The surface this binder covers is made mostly of loops, with exposed leucines and aromatic rings, a glycine-rich stretch and several acidic side chains. It belongs to 5-formyltetrahydrofolate cyclo-ligase from Alphaproteobacteria.

The target sequence is: MRTRRRSCDPGVGVRLAGHVLSAGLIAPGAVIGGFWPLTDEIDVRPLLLALVGRGHRVGLPATPPRGAGLSFRRWQPGATLTPGRFGTVEPVGPAIVPTLLLVPLLAFDRWGHRLGYGGGYYDRTLAALPAFTIGCGFALQEVDRVPTETHDHRLNAVATEMAAFVVE

The starting binder, a helical miniprotein of 80 residues, is: MKRKMTEEDKRDLRLYLSLMFRYAPDSQAKKQMEVVKQKFKGGNFEDLRKVVEEFLETLSEEEKERRKEDIEKFLEYRNQ

Predicted starting complex, target first:
């Protein structure tokens, strides 16, 4: 019998992928900076697979130096991933420069504010890299209002297992 | 006393606790507290306290000590 976990339920990730693709959020030719989900994060791997299958280059973040933004290395299905810190993985492919980022989050609101994990990596990445951002999480991670600070980057879109939409 | 938390509420709280305490640095405790207040303010204190206490037992002693102040603030908030 399969263990029922939100992060391990392939149906949740497949639904998120379907919503993203149906909403037209992936521009033709986009270079995708994804993430490898932690145990309790929504599983974006079905979306990563679908995007590779549609001809997009897909990358995963490499562990950055402290204080730096993320850099991305190309990933292909079946590629070797080296274990990283706290359950993360290290990609081994060549460097790529994303035009679209899938962004993990702790919480989000309807205005596209997000509460990240606190390292500042995505905000630093976006300060140097103009990219379309899709926050990816479970629907339950929506809150009425995320506390914000000056210069926090708003998401362009949000995707959950229930819906995907552009933030207005 | 607020209403009894559903099993779905308890499951959702466990997910939030895992994301906050296993993966996020302690520098975000105030923002994390605000998020929890928004999501779980309707649940009764005893159910919420029990879920938090059960989750904390899944952490290593090093994890508990690192986040001790956040844990205490979390429990204080729920007493109000």
């Amino acid at each position: 019998m399969r263990t029922r976990r939100r992060s391990c339920d392939p149906g949740v990730g497949v639904r998120l992928a379907g919503h993203v693709l149906s909403a037209g959020l992936i521009a033709p030719g986009a270079v995708i900076g994804g993430f490898w989900p932690l145990t309790d994060e929504i599983d974006v791997r079905p979306l990563l697979l679908a995007l590779v299958g549609r001809g997009h280059r897909v990358g995963l973040p490499a562990t950055p130096p402290r204080g730096a933004g993320l850099s991305f290395r190309r990933w292909q299905p079946g590629a070797t991933l080296t274990p990283g810190r706290f359950g993360t993985v290290e990609p081994v492919g060549p460097a790529i420069v994303p035009t679209l980022l899938l962004v993990p989050l702790l919480a989000f609101d309807r205005w596209g504010h997000r509460l990240g994990y606190g390292g500042g990596y995505y905000d630093r990445t976006l300060a140097a890299l103009p990219a379309f951002t899709i926050g990816c999480g479970f629907a339950l991670q929506e809150v009425d209002r995320v506390p914000t600070e000056t210069h926090d980057h708003r998401l362009n879109a949000v995707a959950t297992e229930m819906a995907a939409f552009v933030v207005e | 006393m607020k209403r009894k938390m559903t099993e779905e509420d308890k499951r959702d709280l466990r997910l939030y606790l895992s994301l906050m305490f296993r993966y996020a640095p302690d520098s975000q405790a105030k923002k994390q507290m605000e998020v929890v207040k928004q999501k779980f303010k309707g649940g009764n204190f005893e159910d919420l306290r029990k879920v938090v206490e059960e989750f904390l037992e899944t952490l290593s002693e090093e994890e508990k000590e690192r986040r001790k102040e956040d844990i205490e603030k979390f429990l204080e908030y729920r007493n109000q």

All structures and binding outcomes here come from computation, not measurement. Each step mutates the incumbent, the best design so far. Residues belong to the binder unless introduced as the target's.

The first step changes Arg11 to Lys, Pro25 to Glu and Gln28 to Asn. Arg11 lies against target Arg6, Pro25 rests on target Tyr117 and Gly118, and Gln28 hydrogen-bonds to the backbone of target Gly116. Does the variant hold on more tightly? The prediction says yes, and it becomes the incumbent. Glu25 forms a salt bridge with target Arg85 and a backbone hydrogen bond with target Tyr117, while Asn28 preserves the glutamine's bond. Lys11 makes no steady contact, possibly easing repulsion between positive charges.

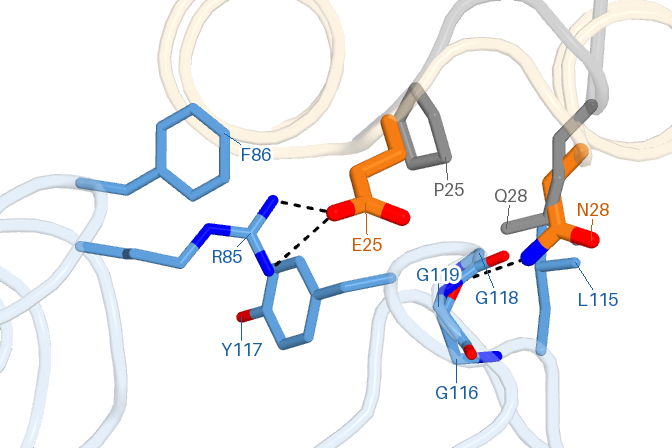
Pro25 to Glu and Gln28 to Asn near target Arg85, Gly116 and Tyr117, with old side chains gray, new ones orange and target residues blue. In every panel, a dashed line is a polar contact in that particular model; the text counts only contacts that most of the models share.

Leu15, in the first helix, touches target Asp40 and Leu140. What happens on changing Leu15 to Phe, with Glu8 to Gln and Phe21 to Val outside the interface? Predicted binding decreases. The ring reaches target Arg6, Phe138, Leu140 and Gln141, but Asp12 loses target Leu140. Any of the three mutations could be responsible.

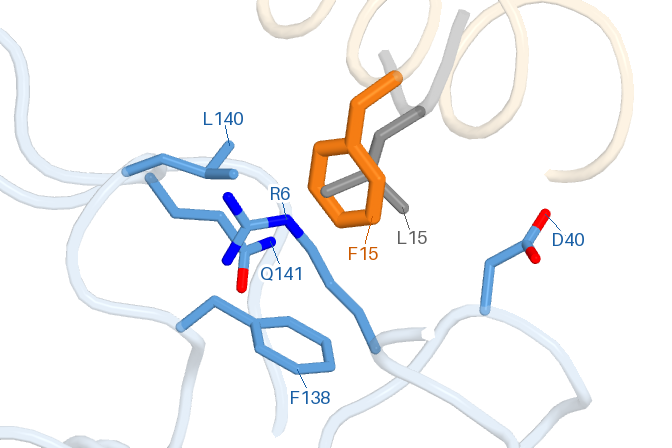
Leu15 to Phe near target Phe138 and Leu140.

Asn28 bonds to target Gly116, Gln32 grazes target Leu106 and Leu115, and Arg66 grazes target Phe86. Do Asn28 to Val, Gln32 to Trp and Arg66 to Leu gain or lose affinity? Predicted affinity falls sharply, and no reliable complex emerges. Valine cannot make a side-chain hydrogen bond, and tryptophan may be too bulky.

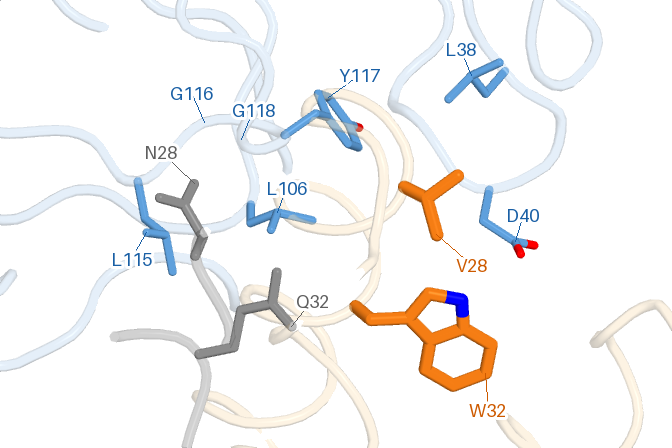
Asn28 to Val and Gln32 to Trp, overlaid on the earlier pose near target Leu106 and Gly116.

Next come Ala24 to Phe, Lys39 to Tyr and Arg66 to Met. Ala24 touches target Tyr117, Lys39 bonds to the backbone of target Leu140 and Glu142, and Arg66 skims target Phe86. Does this outperform the incumbent? No, it is predicted to underperform badly. Without a dependable pose, crowding at position 24 and lost lysine bonds remain guesses.

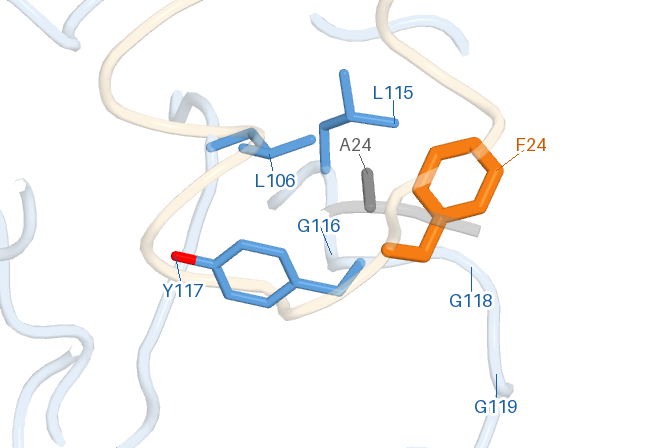
Ala24 to Phe, overlaid on the earlier pose near target Tyr117.

Leu19 touches target Asp40, Glu25 pairs with target Arg85, and Glu34 rests on target Pro147. Would skipping Leu19 to Met, Glu25 to Asp and Glu34 to Ala mean missing a better binder? No, modelled binding declines. Met19 finds target Leu106 and Tyr117, but the shorter residues at 25 and 34 give up the salt bridge and most of the proline contact, which may cost more.

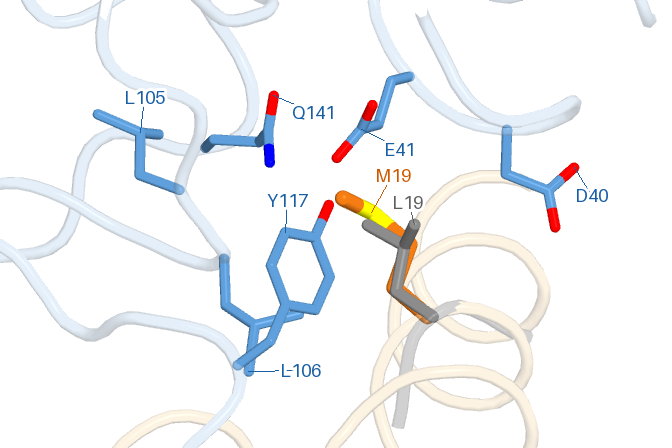
Leu19 to Met near target Asp40, Leu106 and Tyr117.

Now take Leu15 to Glu, Tyr23 to Ala and Glu25 to Asp, whose original side chains meet target Leu140, Leu38 and Arg85, respectively. Is the grip tighter? Seemingly not; the modelled grip loosens. Glu15 pairs with target Arg6, but all three of those contacts disappear, suggesting that the new charge pair cannot cover the loss.

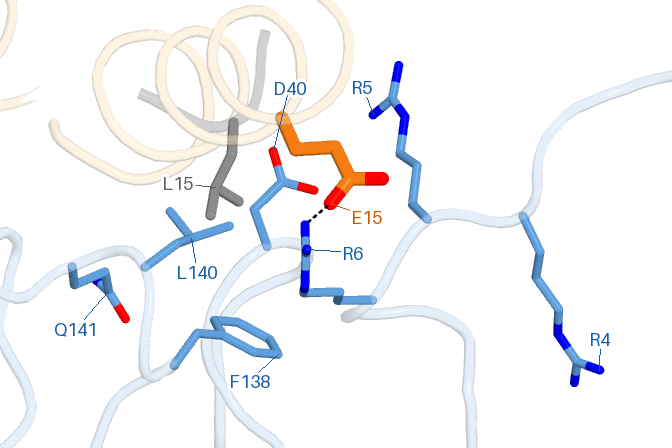
Leu15 to Glu near target Arg6 and Leu140.

Glu25 pairs with target Arg85, while Asn28 and Lys39 bond to the target's backbone. What follows from Glu25 to Asp, Asn28 to Ser and Lys39 to Met? Predicted binding stays about level, so the incumbent remains. Those interactions fade, but Met39 settles against target Val143 and Tyr23 bonds to target Asp40, perhaps compensating.

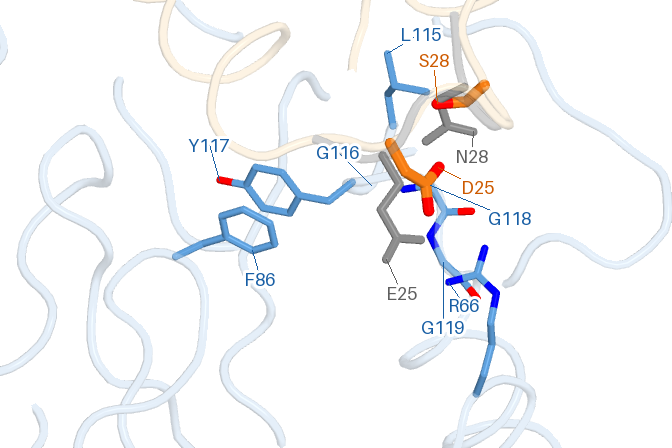
Glu25 to Asp and Asn28 to Ser near target Gly116, Tyr117 and Gly118.

Is affinity gained or lost with Glu25 to Phe, Lys39 to Thr and Arg66 to Val, replacing partners of target Arg85, Glu142 and, marginally, Phe86? Much is lost in the prediction. Phe25 and Val66 both lean on target Phe86, which apparently cannot replace the glutamate's salt bridge and the lysine's hydrogen bonds.

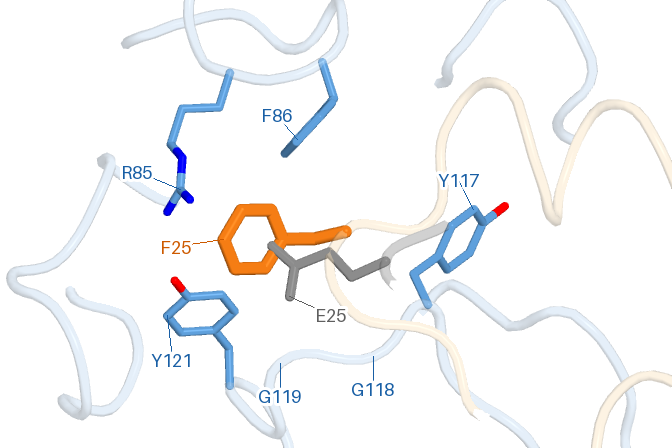
Glu25 to Phe near target Arg85 and Phe86.

Arg22 has no steady partner, Asn28 bonds to target Gly116, and Arg66 brushes target Phe86. Do Arg22 to Glu, Asn28 to Ile and Arg66 to Ala beat the incumbent? No, computed binding is far weaker, with no trustworthy pose. Every variant lacking Arg66 has fared very poorly, so it may matter beyond its faint contact, though it never changes alone.

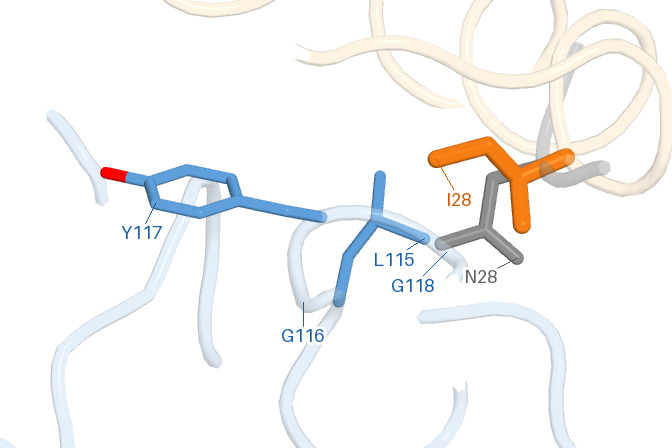
Asn28 to Ile near target Leu115 and Gly116.

Leu15 touches target Asp40 and Leu140, Ser18 hydrogen-bonds to that aspartate, and Gln32 just reaches target Leu106 and Leu115. Would passing over Leu15 to Phe, Ser18 to Arg and Gln32 to Met mean missing a better binder? Yes, predicted binding improves, and all three carry forward. Phe15 adds target Phe138 and Gln141, Arg18 forms a salt bridge with target Asp40, and Met32 nestles against both leucines, plausibly a better match than a polar amide. Tyr23 also bonds to target Asp40. Phe15 appeared earlier in a losing variant, so its companions evidently matter.

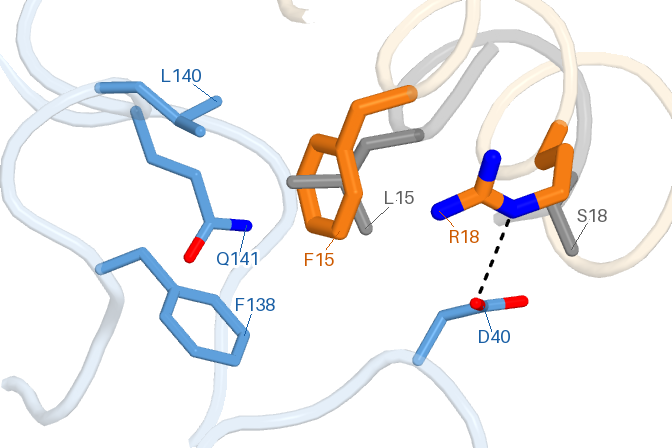
Leu15 to Phe and Ser18 to Arg near target Asp40 and Phe138.

In this incumbent, Tyr16 bonds to the backbone of target Leu140, Tyr23 meets target Leu38 and Asp40, and Gln38 skims target Asp144. Do Tyr16 to Ser, Tyr23 to Ile and Gln38 to His tighten the hold? The predicted hold loosens greatly, and the binder cannot be placed reliably. Removing two interface rings is a likely cause.

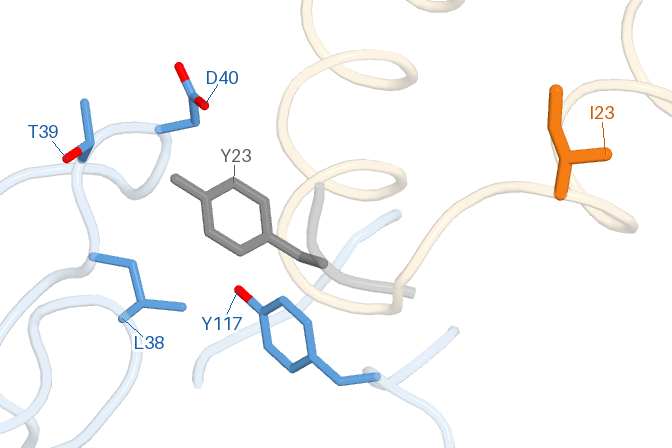
Tyr23 to Ile, overlaid on the earlier pose near target Leu38 and Asp40.

Phe15 and Tyr23 both touch target Asp40, and Glu34 now grazes target Pro147. What happens with Phe15 to Tyr, Tyr23 to Gln and Glu34 to Tyr? Modelled binding drops steeply. Tyr15 keeps the ring's contacts and adds a hydrogen bond, but Gln23 gives up target Leu38 and Asp40, and Tyr34 finds no partner. Lost packing may outweigh the added bond.

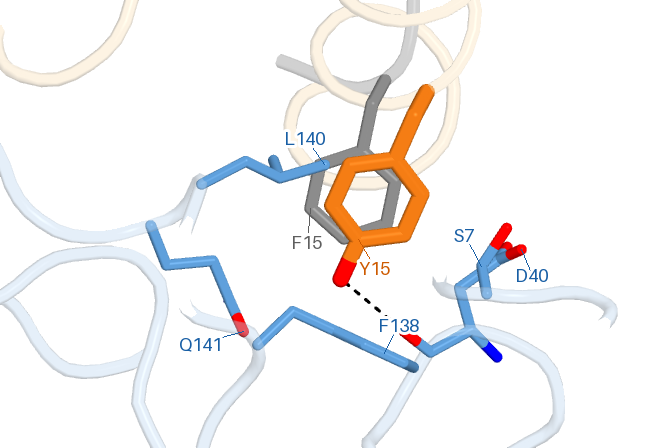
Phe15 to Tyr near target Asp40 and Phe138.

Tyr16 both touches and bonds to target Leu140, whereas Phe45 and Lys73 have no steady target contact. Do Tyr16 to Phe, Phe45 to Lys and Lys73 to Glu raise or lower affinity? Predicted affinity rises, making this the incumbent. Phe16 gives up the hydrogen bond and lies against target Leu140 and Val143. A nonpolar ring may suit that patch, though the other mutations could contribute indirectly.

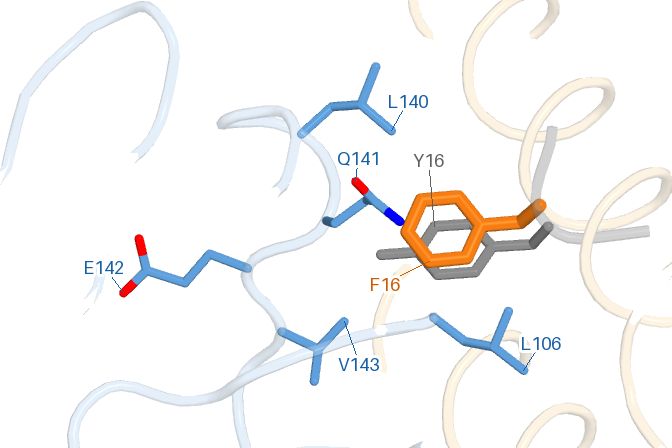
Tyr16 to Phe near target Leu140 and Val143.

Asp12 and Phe16 touch target Leu140, while Lys31, in the second helix, pairs with target Glu149. Do Asp12 to Trp, Phe16 to Trp and Lys31 to Arg outperform the incumbent? No, they fall far behind in predicted binding. Arg31 moves the salt bridge to target Asp152, Trp16 trades target Leu140 for Ala107, and Lys39 loses its bond to target Glu142. The larger rings may disturb the fit.

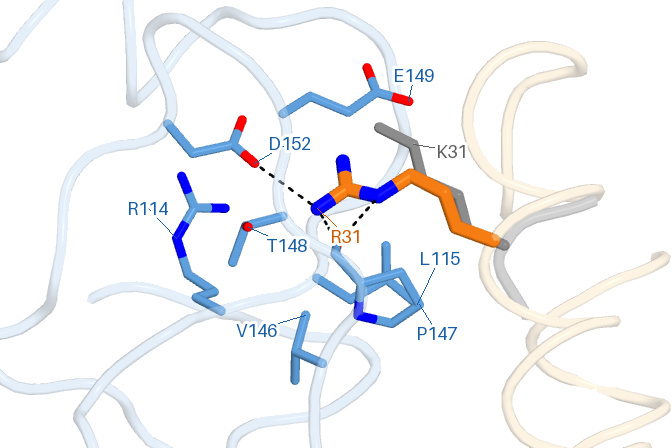
Lys31 to Arg near target Glu149 and Asp152.

Arg18 pairs with target Asp40, while Arg22 and Val36 lack steady partners. Would discarding Arg18 to Ser, Arg22 to Asn and Val36 to Met forfeit a better binder? No, expected binding is about the same, and the incumbent stays. Ser18 hydrogen-bonds to the aspartate and Asp12 pairs with target Arg6, so the arginine seems replaceable here.

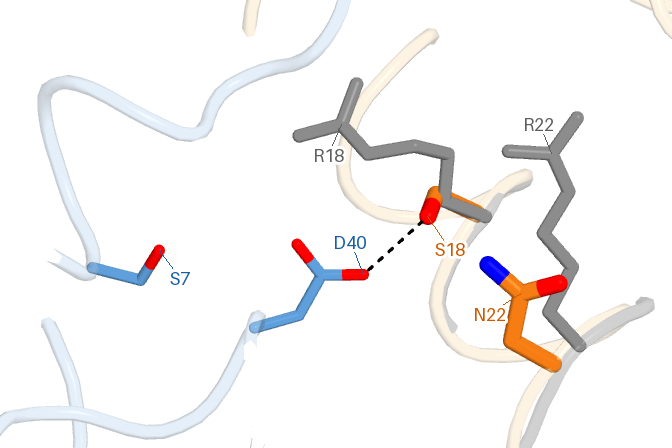
Arg18 to Ser and Arg22 to Asn near target Asp40.

Consider Glu8 to Gln, Phe15 to Arg and Glu25 to Ser. Glu8 has no steady contact, Phe15 spans target Asp40, Phe138, Leu140 and Gln141, and Glu25 now rests on target Tyr117 and Gly118. Is the grip firmer? The computed grip is much looser. Arg15 bonds to the backbone of target Asp40 while Tyr23 loses that residue, suggesting competition. Ser25 retains the backbone bond to target Tyr117.

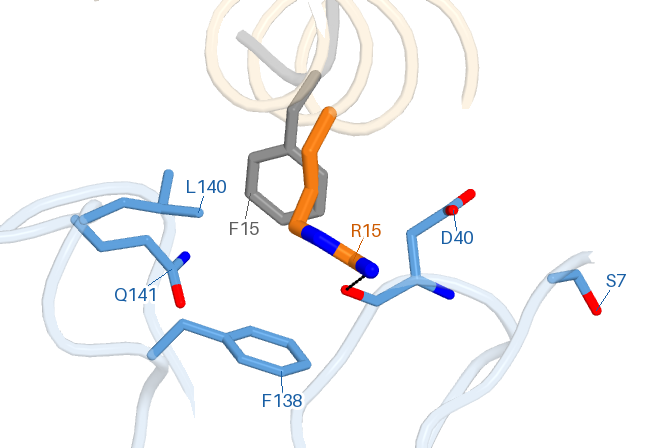
Phe15 to Arg near target Asp40 and Leu140.

Asp12 and Phe15 share target Leu140, and Ala24 brushes target Leu106 and Tyr117. How does binding respond to Asp12 to Leu, Phe15 to Tyr and Ala24 to Gly? It is predicted to fall sharply. Tyr15 bonds to the backbone of target Asp40 as Tyr23 loses that bond, and Phe16 comes off target Leu140 and Val143. The extra hydroxyl may shift the helix, or glycine may loosen the loop.

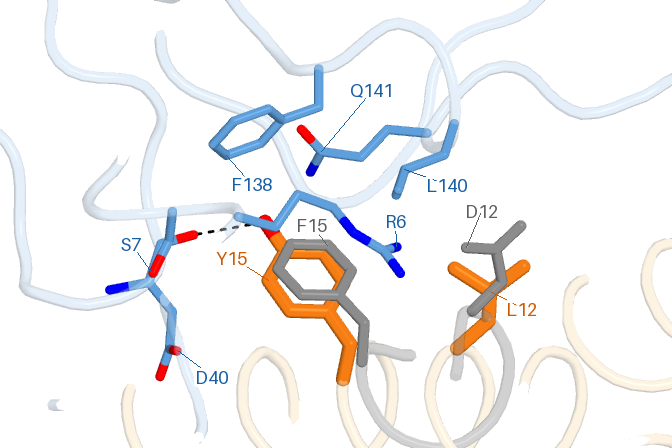
Phe15 to Tyr and Asp12 to Leu near target Asp40 and Leu140.

Phe16 covers target Leu140 and Val143, Arg18 pairs with target Asp40, and Ser27 skims target Gly118. Do Phe16 to Ala, Arg18 to Asn and Ser27 to Phe gain or lose affinity? The predicted loss is large. Ala16 has no steady contact, Asn18 hydrogen-bonds to the aspartate, and Phe27 hardly reaches the target. Since serine was tolerated at 18, the missing ring at 16 is a likelier cause.

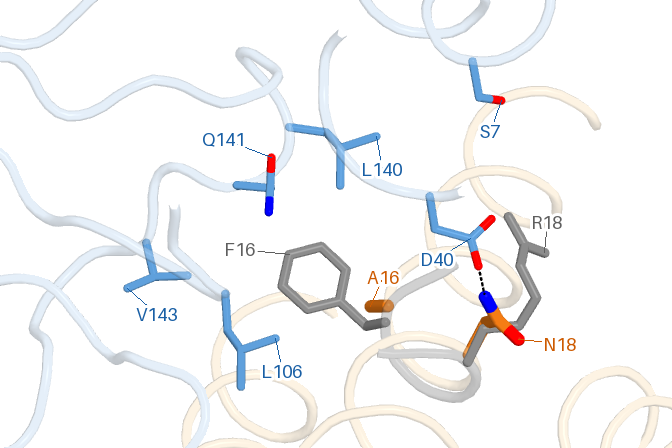
Phe16 to Ala and Arg18 to Asn near target Asp40, Leu140 and Val143.

The best design overall carries Lys11, Phe15, Phe16, Arg18, Glu25, Asn28, Met32, Lys45 and Glu73. Its interface is confidently modelled, and it is predicted to bind far better than the start.

Its sequence is: MKRKMTEEDKKDLRFFLRLMFRYAEDSNAKKMMEVVKQKFKGGNKEDLRKVVEEFLETLSEEEKERRKEDIEEFLEYRNQ

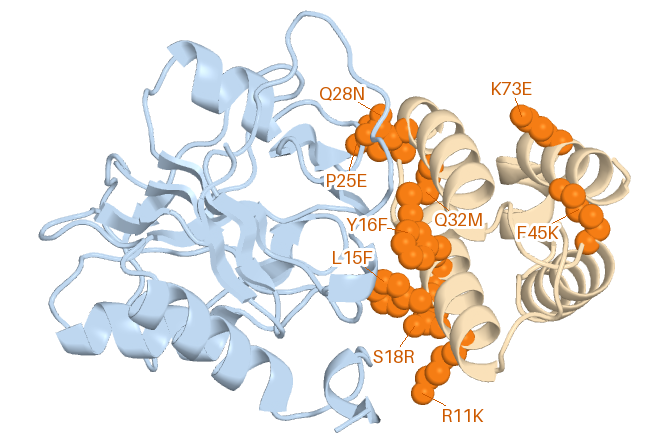
The final complex, with the target pale blue, the binder pale orange and side chains that differ from the start as orange spheres.

The predictions favor nonpolar side chains over this target's hydrophobic patches: phenylalanines at 15 and 16 around target Phe138, Leu140 and Val143, and methionine at 32 against target Leu106 and Leu115. They favor surrounding target Asp40 with Tyr23 and a hydrogen-bond donor, arginine or serine, at 18. Glu25, Asn28 and Lys39 bond to exposed target backbone, though one combined replacement is tolerated, and Lys31 complements target Glu149. Because mutations came in groups, the warnings are inferences, but the predictions argue against polar or charged groups at 15, small residues or tryptophan at 16, losing the ring at 23, valine or isoleucine at 28, and replacing Arg66.